# Mutations in an antibody Fv against ribonuclease VapC

The target was ribonuclease VapC from the Bacteroidota/Chlorobiota group.

Target sequence: MSVRNVVLDSSAWIEYILDGPNAGEYAKALQAPAERIIVPTVCIFEVYRSIERIVSVKEALAVTMSMQTFTVDILSEGRAREAAMISRTHALSTADAVIYATALAHNADLLTQDADFMKLPSVRYFKRSR

Starting Fv, with heavy (H:) and light (L:) chains each numbered sequentially: VH: QVQLVESGGGLVKPGGSLRLSCAASGFPLIFESMSWVRQAPGKGLEWVGRIKSLVKGSTTDYAAPVKGRFTFSRDDSKNTLYLQMSSLKTEDTALYYCTTEARGGSRDSLAFLYWGQGTLVTVSS VL: DIQMTQSPSSLSASVGDRVTITCRASQSISNYLNWYQQKPGKAPKFLIYAASNLQGGVPSRFRGSGSGTDFTLTISSLQPEDFATYYCQQGYSLPVTFGQGTKVEIK

The predicted pose of the binder on its target:
């Protein structure tokens, strides 16, 4: 079995952190070695903002610092241009295009519950429970 | 590679105290709710209690036989879970495992995915 | 508290045999029933969750079934590495409780 890199989109991270219905699927993926789990900096932004709103600033800082123990991918100039092309090609939002571009750059599966990614290559889609 | 390593077990007299540690590696402990399960020599498995993840408030639940005598805590910066035991009794003699609570599925459903090797506590005169 | 009763307490079987272990809860636990395998000197290994779902890496010869109060673990063709004690565990309510275990010995 070939071991691929893994990217979780922001909603997958939040589901995992808050132990939502799909958390078990994301927990399985996060059993990979830490160097194979790729964290786009835009996911750190979106997770921080969401946990800050739902829980507190203290918890938002703590959980996003722990996300940094994996492999962080910064939004470089090159990645930004790749994401722009991806956004146009696949009709993705800015954040989604950055995340997908990061997954492609790292030869990673993108794990998500966002239907916007469902038909794209290298995506593992998990249907959201209400 | 996910690993849980318990330590701190040993021989102690009734009424004594011990502190067990559970060192986690291969995953950030901060995201996980954790349980302790014990097994008396030659006997079955007995749940001791749990400590929830940080975002769930790190709240605890204890089995009746240990409530008031055992205290769970976590130090997420050191990736380590602690079990403080006091007023120990001979019936507390067991191999003590830390274990991760499995994720997903039904809310409040408890299952135990990863287990350490256990640390032996012997309470004897 | 929900009591979990396993049957039998022990059994001996030959390689290739079909082995059945039952677990009964003192009240309905829906499908919140898990199975563990424990080999001598080792920690328990998570085998089956939600009564019937195999944990990843578990051989397909293991099968779980049941709901409510009556649950079954079946090993369709016993292998030498299946020598172990098997535990059921309810995850329905606190306190979490385990069955007393079923020791499977290979003749």
């Amino acid at each position: 079995m070939s071991v691929r890199n893994v990217v979780l989109d922001s909603s997958a991270w939040i589901e995992y952190i808050l132990d939502g219905p799909n958390a078990g699927e994301y927990a399985k993926a996060l059993q990979a070695p830490a160097e194979r789990i790729i964290v786009p900096t835009v996911c750190i932004f979106e997770v921080y903002r969401s946990i800050e709103r739902i829980v507190s600033v203290k918890e938002a800082l703590a959980v996003t610092m722990s996300m940094q123990t994996f492999t962080v991918d910064i939004l470089s100039e090159g990645r930004a241009r790749e994401a722009a092309m991806i956004s146009r090609t696949h009709a993705l939002s800015t954040a989604d295009a950055v995340i997908y571009a990061t997954a492609l750059a790292h030869n990673a599966d993108l794990l998500t519950q966002d239907a916007d990614f469902m038909k794209l290559p290298s995506v593992r889609y998990f249907k959201r429970s209400r | 590679q996910v690993q849980l390593v318990e330590s701190g077990g040993g021989l102690v007299k009734p009424g004594g105290s011990l502190r067990l540690s559970c060192a986690a590696s291969g995953f950030p402990l901060i995201f996980e709710s954790m349980s302790w399960v014990r097994q008396a020599p030659g006997k079955g498995l007995e749940w001791v209690g749990r400590i929830k993840s940080l975002v769930k408030g790190s709240t605890t639940d204890y089995a009746a036989p240990v409530k008031g005598r055992f205290t769970f805590s976590r130090d997420d910066s050191k990736n380590t879970l602690y079990l403080q035991m006091s007023s120990l009794k001979t019936e507390d003699t067991a191999l003590y495992y830390c274990t991760t609570e499995a994720r997903g599925g039904s809310r409040d459903s408890l299952a135990f995915l990863y287990w350490g090797q256990g640390t032996l506590v012997t309470v004897s005169s | 508290d929900i009591q979990m009763t396993q049957s039998p307490s022990s059994l001996s079987a030959s390689v290739g045999d079909r082995v059945t272990i039952t677990c009964r809860a003192s009240q309905s636990i829906s499908n919140y029933l898990n199975w563990y395998q424990q080999k001598p000197g080792k920690a328990p290994k998570f085998l089956i969750y939600a009564a019937s779902n195999l944990q990843g890496g578990v051989p397909s010869r293991f099968r779980g079934s049941g709901s409510g109060t009556d649950f079954t673990l079946t090993i369709s063709s016993l292998q030498p590495e299946d020598f172990a004690t098997y535990y059921c565990q309810q995850g329905y309510s606190l306190p979490v409780t385990f069955g007393q275990g079923t020791k499977v010995e290979i003749k």

All structures and binding effects described here were computed, and would need experiments to confirm them.

## H:E32H/H:R103P

In the starting design, H:Glu32 of CDR-H1 hydrogen-bonded to target Tyr16. H:Arg103 of CDR-H3 bonded to that tyrosine's backbone, lay against target Tyr16, Ala23 and Ala27, and formed a salt bridge with target Asp19. With both mutations, predicted association was favored over the start, and this variant became the working design.

H:His32 kept the hydrogen bond and added packing against target Tyr16, while H:Pro103 covered target Ala23, Gly24 and Ala27. The arginine's salt bridge disappeared and H:Phe31 lost contact with target Trp13, but the backbone of H:Gly104 now bonded to target Asp19. Proline's compact ring plausibly suited this patch of small residues, although either mutation could have supplied the gain.

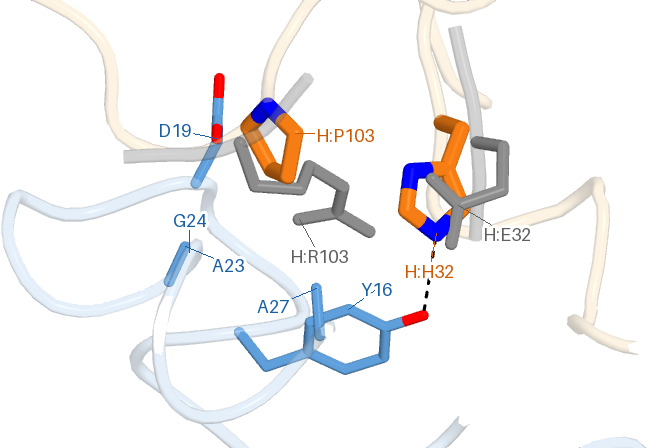
H:E32H/H:R103P is shown with old side chains in gray, new ones in orange, and target Tyr16, Asp19, Ala23, Gly24 and Ala27 in blue. Only one of the repeated predictions is pictured each time, with dashes for its possible hydrogen bonds; some don't hold up in repeat predictions, and the text doesn't count them.

## H:G26L/H:V55W

H:Gly26 of CDR-H1 only grazed target Leu30 and Gln31, whereas H:Val55 of CDR-H2 rested against target Ile17, Leu18 and Val55. Enlarging both was predicted to weaken the interaction greatly, and the working design was retained.

The variant could not be placed reliably, so its contacts were unknown. Tryptophan may have been too bulky for the valine's site, or the loop may have needed glycine's flexibility.

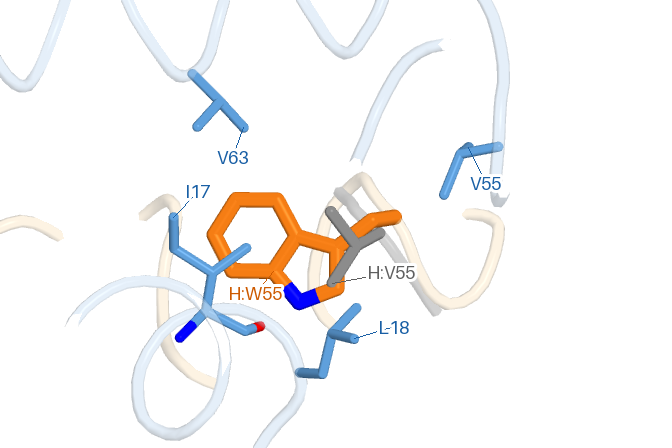
H:V55W is overlaid on the earlier design's pose beside target Ile17, Leu18, Val55 and Val63.

## H:G26R/H:P103V

Arginine replaced H:Gly26, at the fringe of target Leu30 and Gln31, and valine replaced H:Pro103, which covered target Ala23, Gly24 and Ala27. Predicted affinity fell sharply, and the pair was dropped.

No dependable binding geometry emerged. Valine is nonpolar and close to proline in size but lacks its backbone constraint, which may have mattered. The arginine could equally have been responsible.

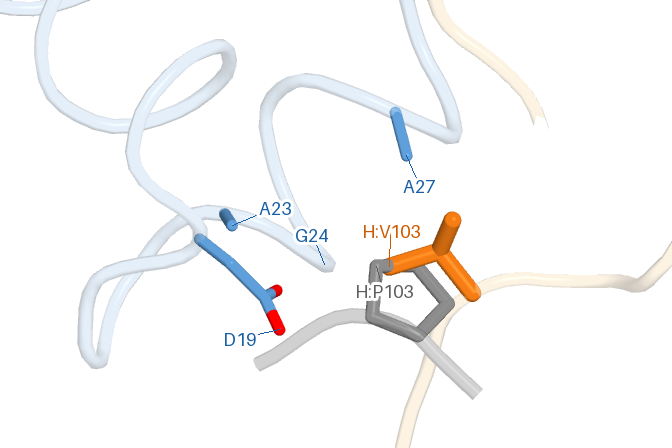
H:P103V is shown with target Asp19, Ala23, Gly24 and Ala27.

## H:G57K/H:A102L

Neither H:Gly57 of CDR-H2 nor H:Ala102 of CDR-H3 had a persistent contact with the target. Mutating them stabilized the modelled complex, and both changes were carried forward.

H:Lys57 formed a salt bridge with target Glu59, while H:Leu102 still had no steady partner. Elsewhere, H:Ile30 gained contact with target Ser66, and H:Lys56 stopped packing against target Asp19. The new charge pair offered the simplest explanation, though an indirect effect of leucine could not be excluded.

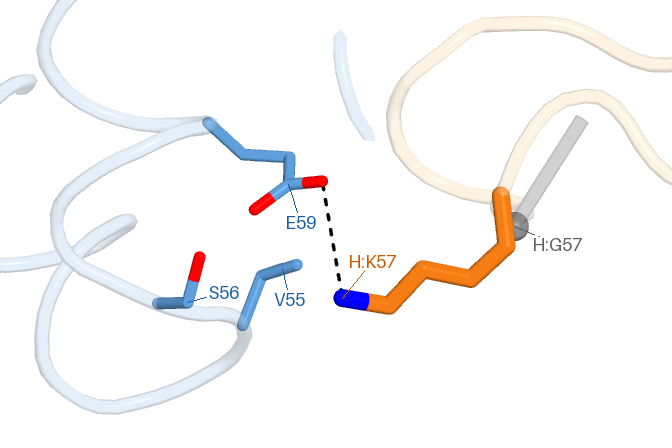
H:G57K is shown with target Val55, Ser56 and Glu59.

## H:P28V/H:V55W

H:Pro28 of CDR-H1 lay against target Phe70, and H:Val55 against target Ile17. With valine and tryptophan in their places, predicted association was strongly disfavored, so the working design stood.

The bound arrangement was uncertain. Both variants containing H:Trp55 had now fared badly, which suggested crowding there, although neither tested it alone.

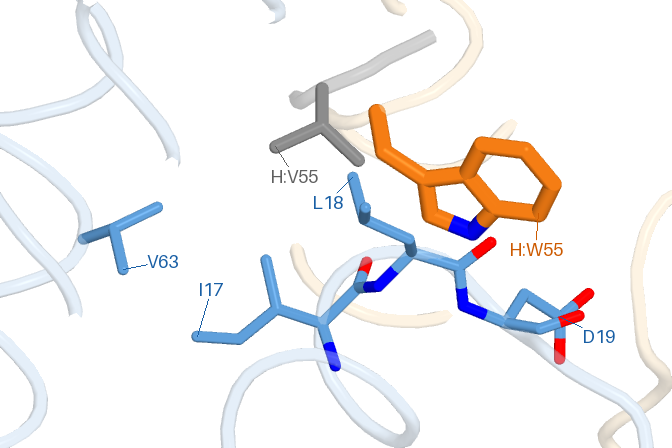
H:V55W is overlaid on the earlier design's pose beside target Ile17, Leu18, Asp19 and Val63.

## H:L54F/H:K56Q

In CDR-H2, H:Leu54 leaned on target Glu59 and H:Lys56 held a salt bridge with target Asp19. The double mutation weakened the computed interaction severely and was set aside.

No trustworthy pose was available to explain the loss. Neutral glutamine could not have preserved the salt bridge, and a phenyl ring may have fitted poorly beside the glutamate.

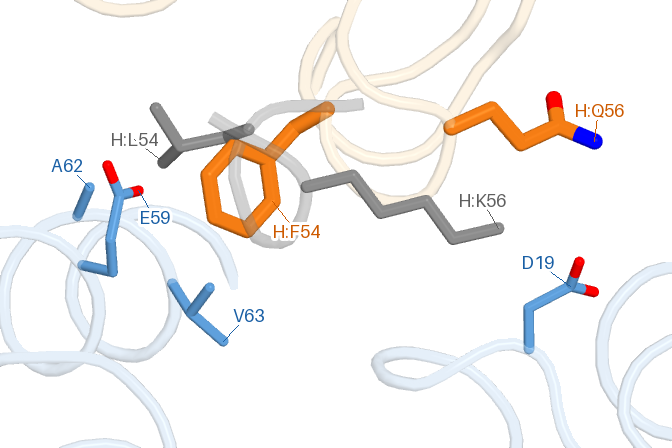
H:L54F/H:K56Q is shown with target Asp19, Glu59, Ala62 and Val63.

## H:L54V

H:Leu54, still against target Glu59, was shortened to valine. Predicted affinity rose, and the mutation joined the working design.

H:Val54 only brushed the glutamate, but H:Lys57 now packed against it as well as pairing with its charge. The smaller side chain probably gave the lysine room, so that giving up one contact improved a neighboring one.

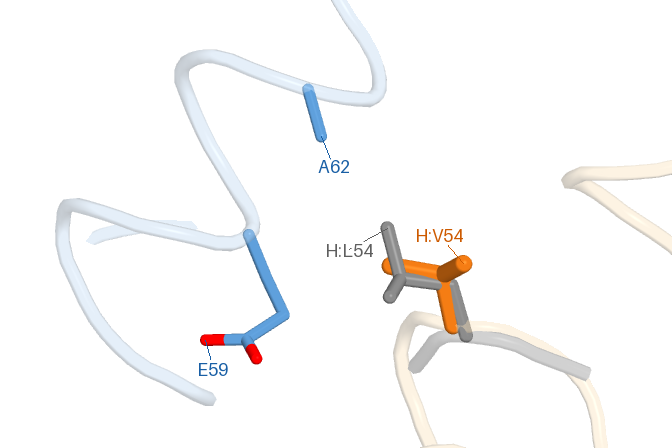
H:L54V is shown with target Glu59 and Ala62.

## H:F31V

H:Phe31 of CDR-H1 sat among target Tyr16, Ile17, Val63 and Ser66, and in this working design also reached target Trp13. Its replacement by valine greatly destabilized the modelled complex, and phenylalanine was kept.

The variant had no well-defined placement, but the loss belonged to this mutation alone. Valine was probably too short to span the helical surfaces that the aromatic ring had bridged.

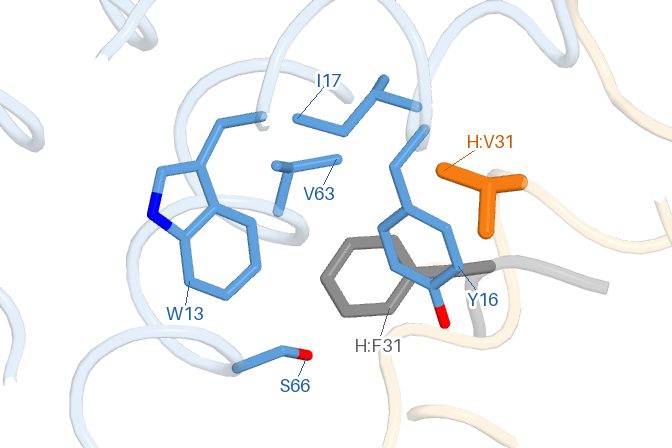
H:F31V is shown with target Trp13, Tyr16, Ile17, Val63 and Ser66.

## H:G26D/H:H32N

H:Gly26 skimmed target Leu30 and Gln31, while H:His32 both hydrogen-bonded to and packed against target Tyr16. For the binder carrying both mutations, predicted association was far less favorable, and neither was adopted.

H:Asp26 found no lasting partner, H:Asn32 scarcely reached the tyrosine, and H:Ile30 lost target Ser66. Asparagine can form hydrogen bonds, but apparently lacked the reach and ring surface of histidine. Removing the glycine may have added to the cost.

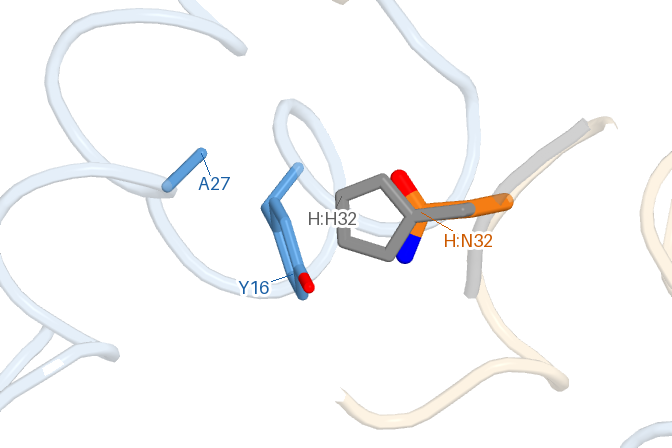
H:H32N is shown with target Tyr16 and Ala27.

## H:S106L

H:Ser106 of CDR-H3 made no consistent target contact. With leucine there, computed affinity dropped steeply, and serine stayed.

The variant could not be positioned with confidence, and the contacts did not explain the result. A larger, nonpolar side chain may have altered the loop's shape.

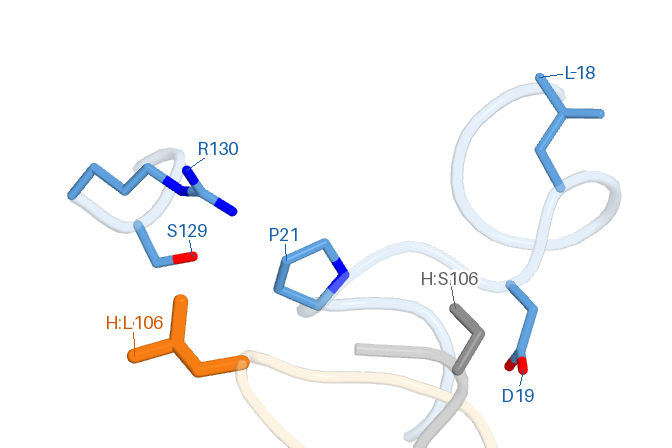
H:S106L is overlaid on the earlier design's pose beside target Leu18, Asp19, Pro21, Ser129 and Arg130.

## H:V55I/H:G104S

H:Val55 touched target Ile17, and the backbone of H:Gly104 hydrogen-bonded to target Asp19. Slightly enlarging both was predicted to weaken the interaction greatly, and the working design was unchanged.

No reliable complex emerged. Glycine permits backbone angles that serine disfavors, so the bond to the aspartate may have depended on it. Isoleucine may also have crowded the valine's site.

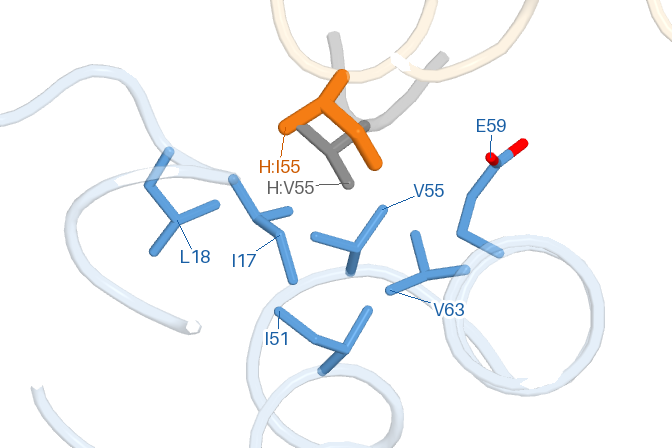
H:V55I is shown with target Ile17, Leu18, Ile51, Val55, Glu59 and Val63.

## H:K57G/H:P103R

This variant restored two starting residues. H:Lys57 had packed and paired with target Glu59, and H:Pro103 had covered target Ala23 and Ala27. The reversion strongly destabilized the predicted complex and was discarded.

H:Gly57 made no steady contact. H:Arg103 regained its bond to the backbone of target Tyr16 and lay against target Tyr16, Asp19 and Ala23, but H:His32 lost its packing on the tyrosine. Arginine may have competed with histidine for that residue, compounding the loss of the lysine.

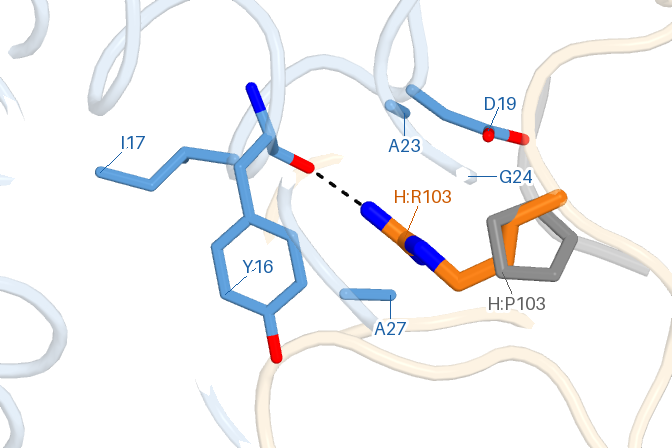
H:P103R is shown with target Tyr16, Ile17, Asp19, Ala23, Gly24 and Ala27.

## H:I30L/H:P103H

H:Ile30 of CDR-H1 rested on target Ala62 and Ser66, and H:Pro103 on target Ala23 and Ala27. With leucine and histidine substituted, computed association was heavily disfavored, and the working design remained.

The new contacts could not be established. Every variant that removed H:Pro103 had fared much worse, consistent with a need for its compact rigidity, but each had carried a second mutation.

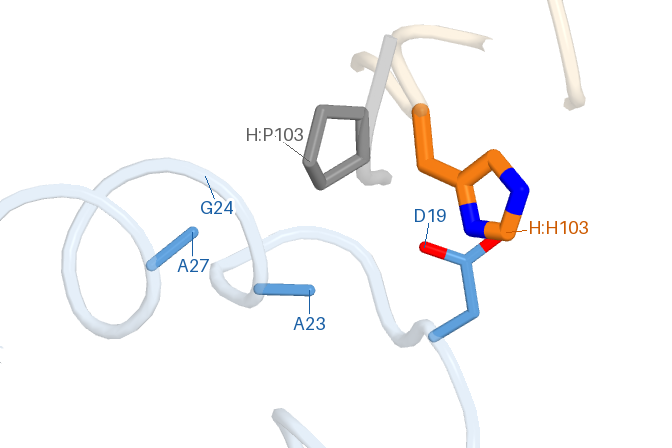
H:P103H is overlaid on the earlier design's pose beside target Asp19, Ala23, Gly24 and Ala27.

## H:P28L/L:Y32A

H:Pro28 contacted target Phe70, whereas L:Tyr32 of CDR-L1 had no stable target contact. Together the mutations strengthened the predicted interaction, and both were kept.

H:Leu28 also lay against target Phe70, and L:Ala32 stayed unengaged. H:Lys57 lost its salt bridge with target Glu59 but kept its packing. Leucine may have fitted the aromatic ring better, though the contacts neither clearly explained the gain nor separated the two mutations.

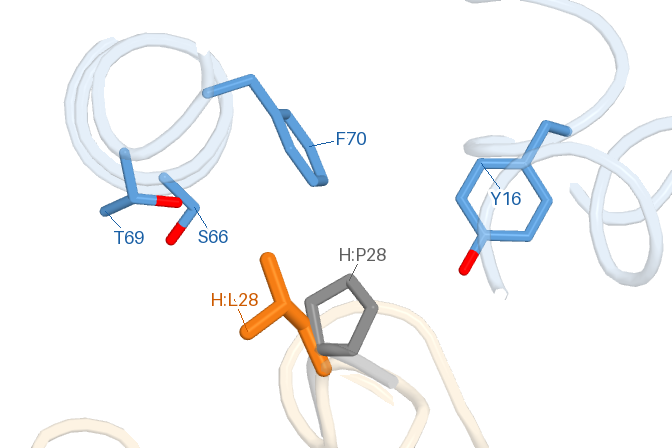
H:P28L is shown with target Tyr16, Ser66, Thr69 and Phe70.

## H:P28L/H:E32H/H:L54V/H:G57K/H:A102L/H:R103P/L:Y32A

This combination was the best design overall, with a confidently modelled interface and far better predicted binding than the start.

Final sequence: VH: QVQLVESGGGLVKPGGSLRLSCAASGFLLIFHSMSWVRQAPGKGLEWVGRIKSVVKKSTTDYAAPVKGRFTFSRDDSKNTLYLQMSSLKTEDTALYYCTTELPGGSRDSLAFLYWGQGTLVTVSS VL: DIQMTQSPSSLSASVGDRVTITCRASQSISNALNWYQQKPGKAPKFLIYAASNLQGGVPSRFRGSGSGTDFTLTISSLQPEDFATYYCQQGYSLPVTFGQGTKVEIK

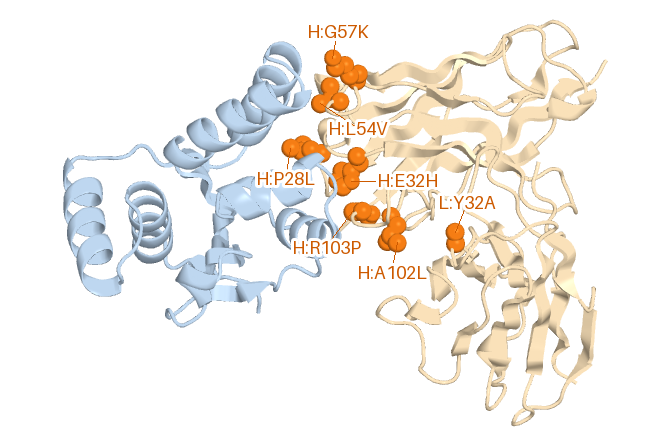
The whole final complex is shown with the target in pale blue, the binder in pale orange, and side chains that differ from the start as orange spheres.

## What the predictions favored

The heavy chain carried the modelled interface. At its center, the predictions favored aromatic H:Phe31 against target Tyr16, Ile17, Val63 and Ser66, and a hydrogen-bonding ring, H:His32, beside target Tyr16. In CDR-H3 they favored compact H:Pro103 over target Ala23 and Ala27, followed by H:Gly104 offering its backbone to target Asp19.

Aliphatic side chains surrounded this core: H:Leu28 on target Phe70, H:Ile30 on target Ala62 and Ser66, and H:Val55 on target Ile17. Small H:Val54 appeared to let long H:Lys57 lie against target Glu59, a contact that outlasted the salt bridge. H:Val2 and H:Tyr114 met target Gln31 but were never varied.

The clearest changes to avoid were shrinking H:Phe31 to valine and replacing H:Ser106 with leucine, each costly by itself. Less directly, paired mutations argued against enlarging H:Val55 or replacing H:Gly26, H:His32, H:Pro103 or H:Gly104. Overall, the predictions appeared to reward close fit and suitable loop geometry more than added bulk.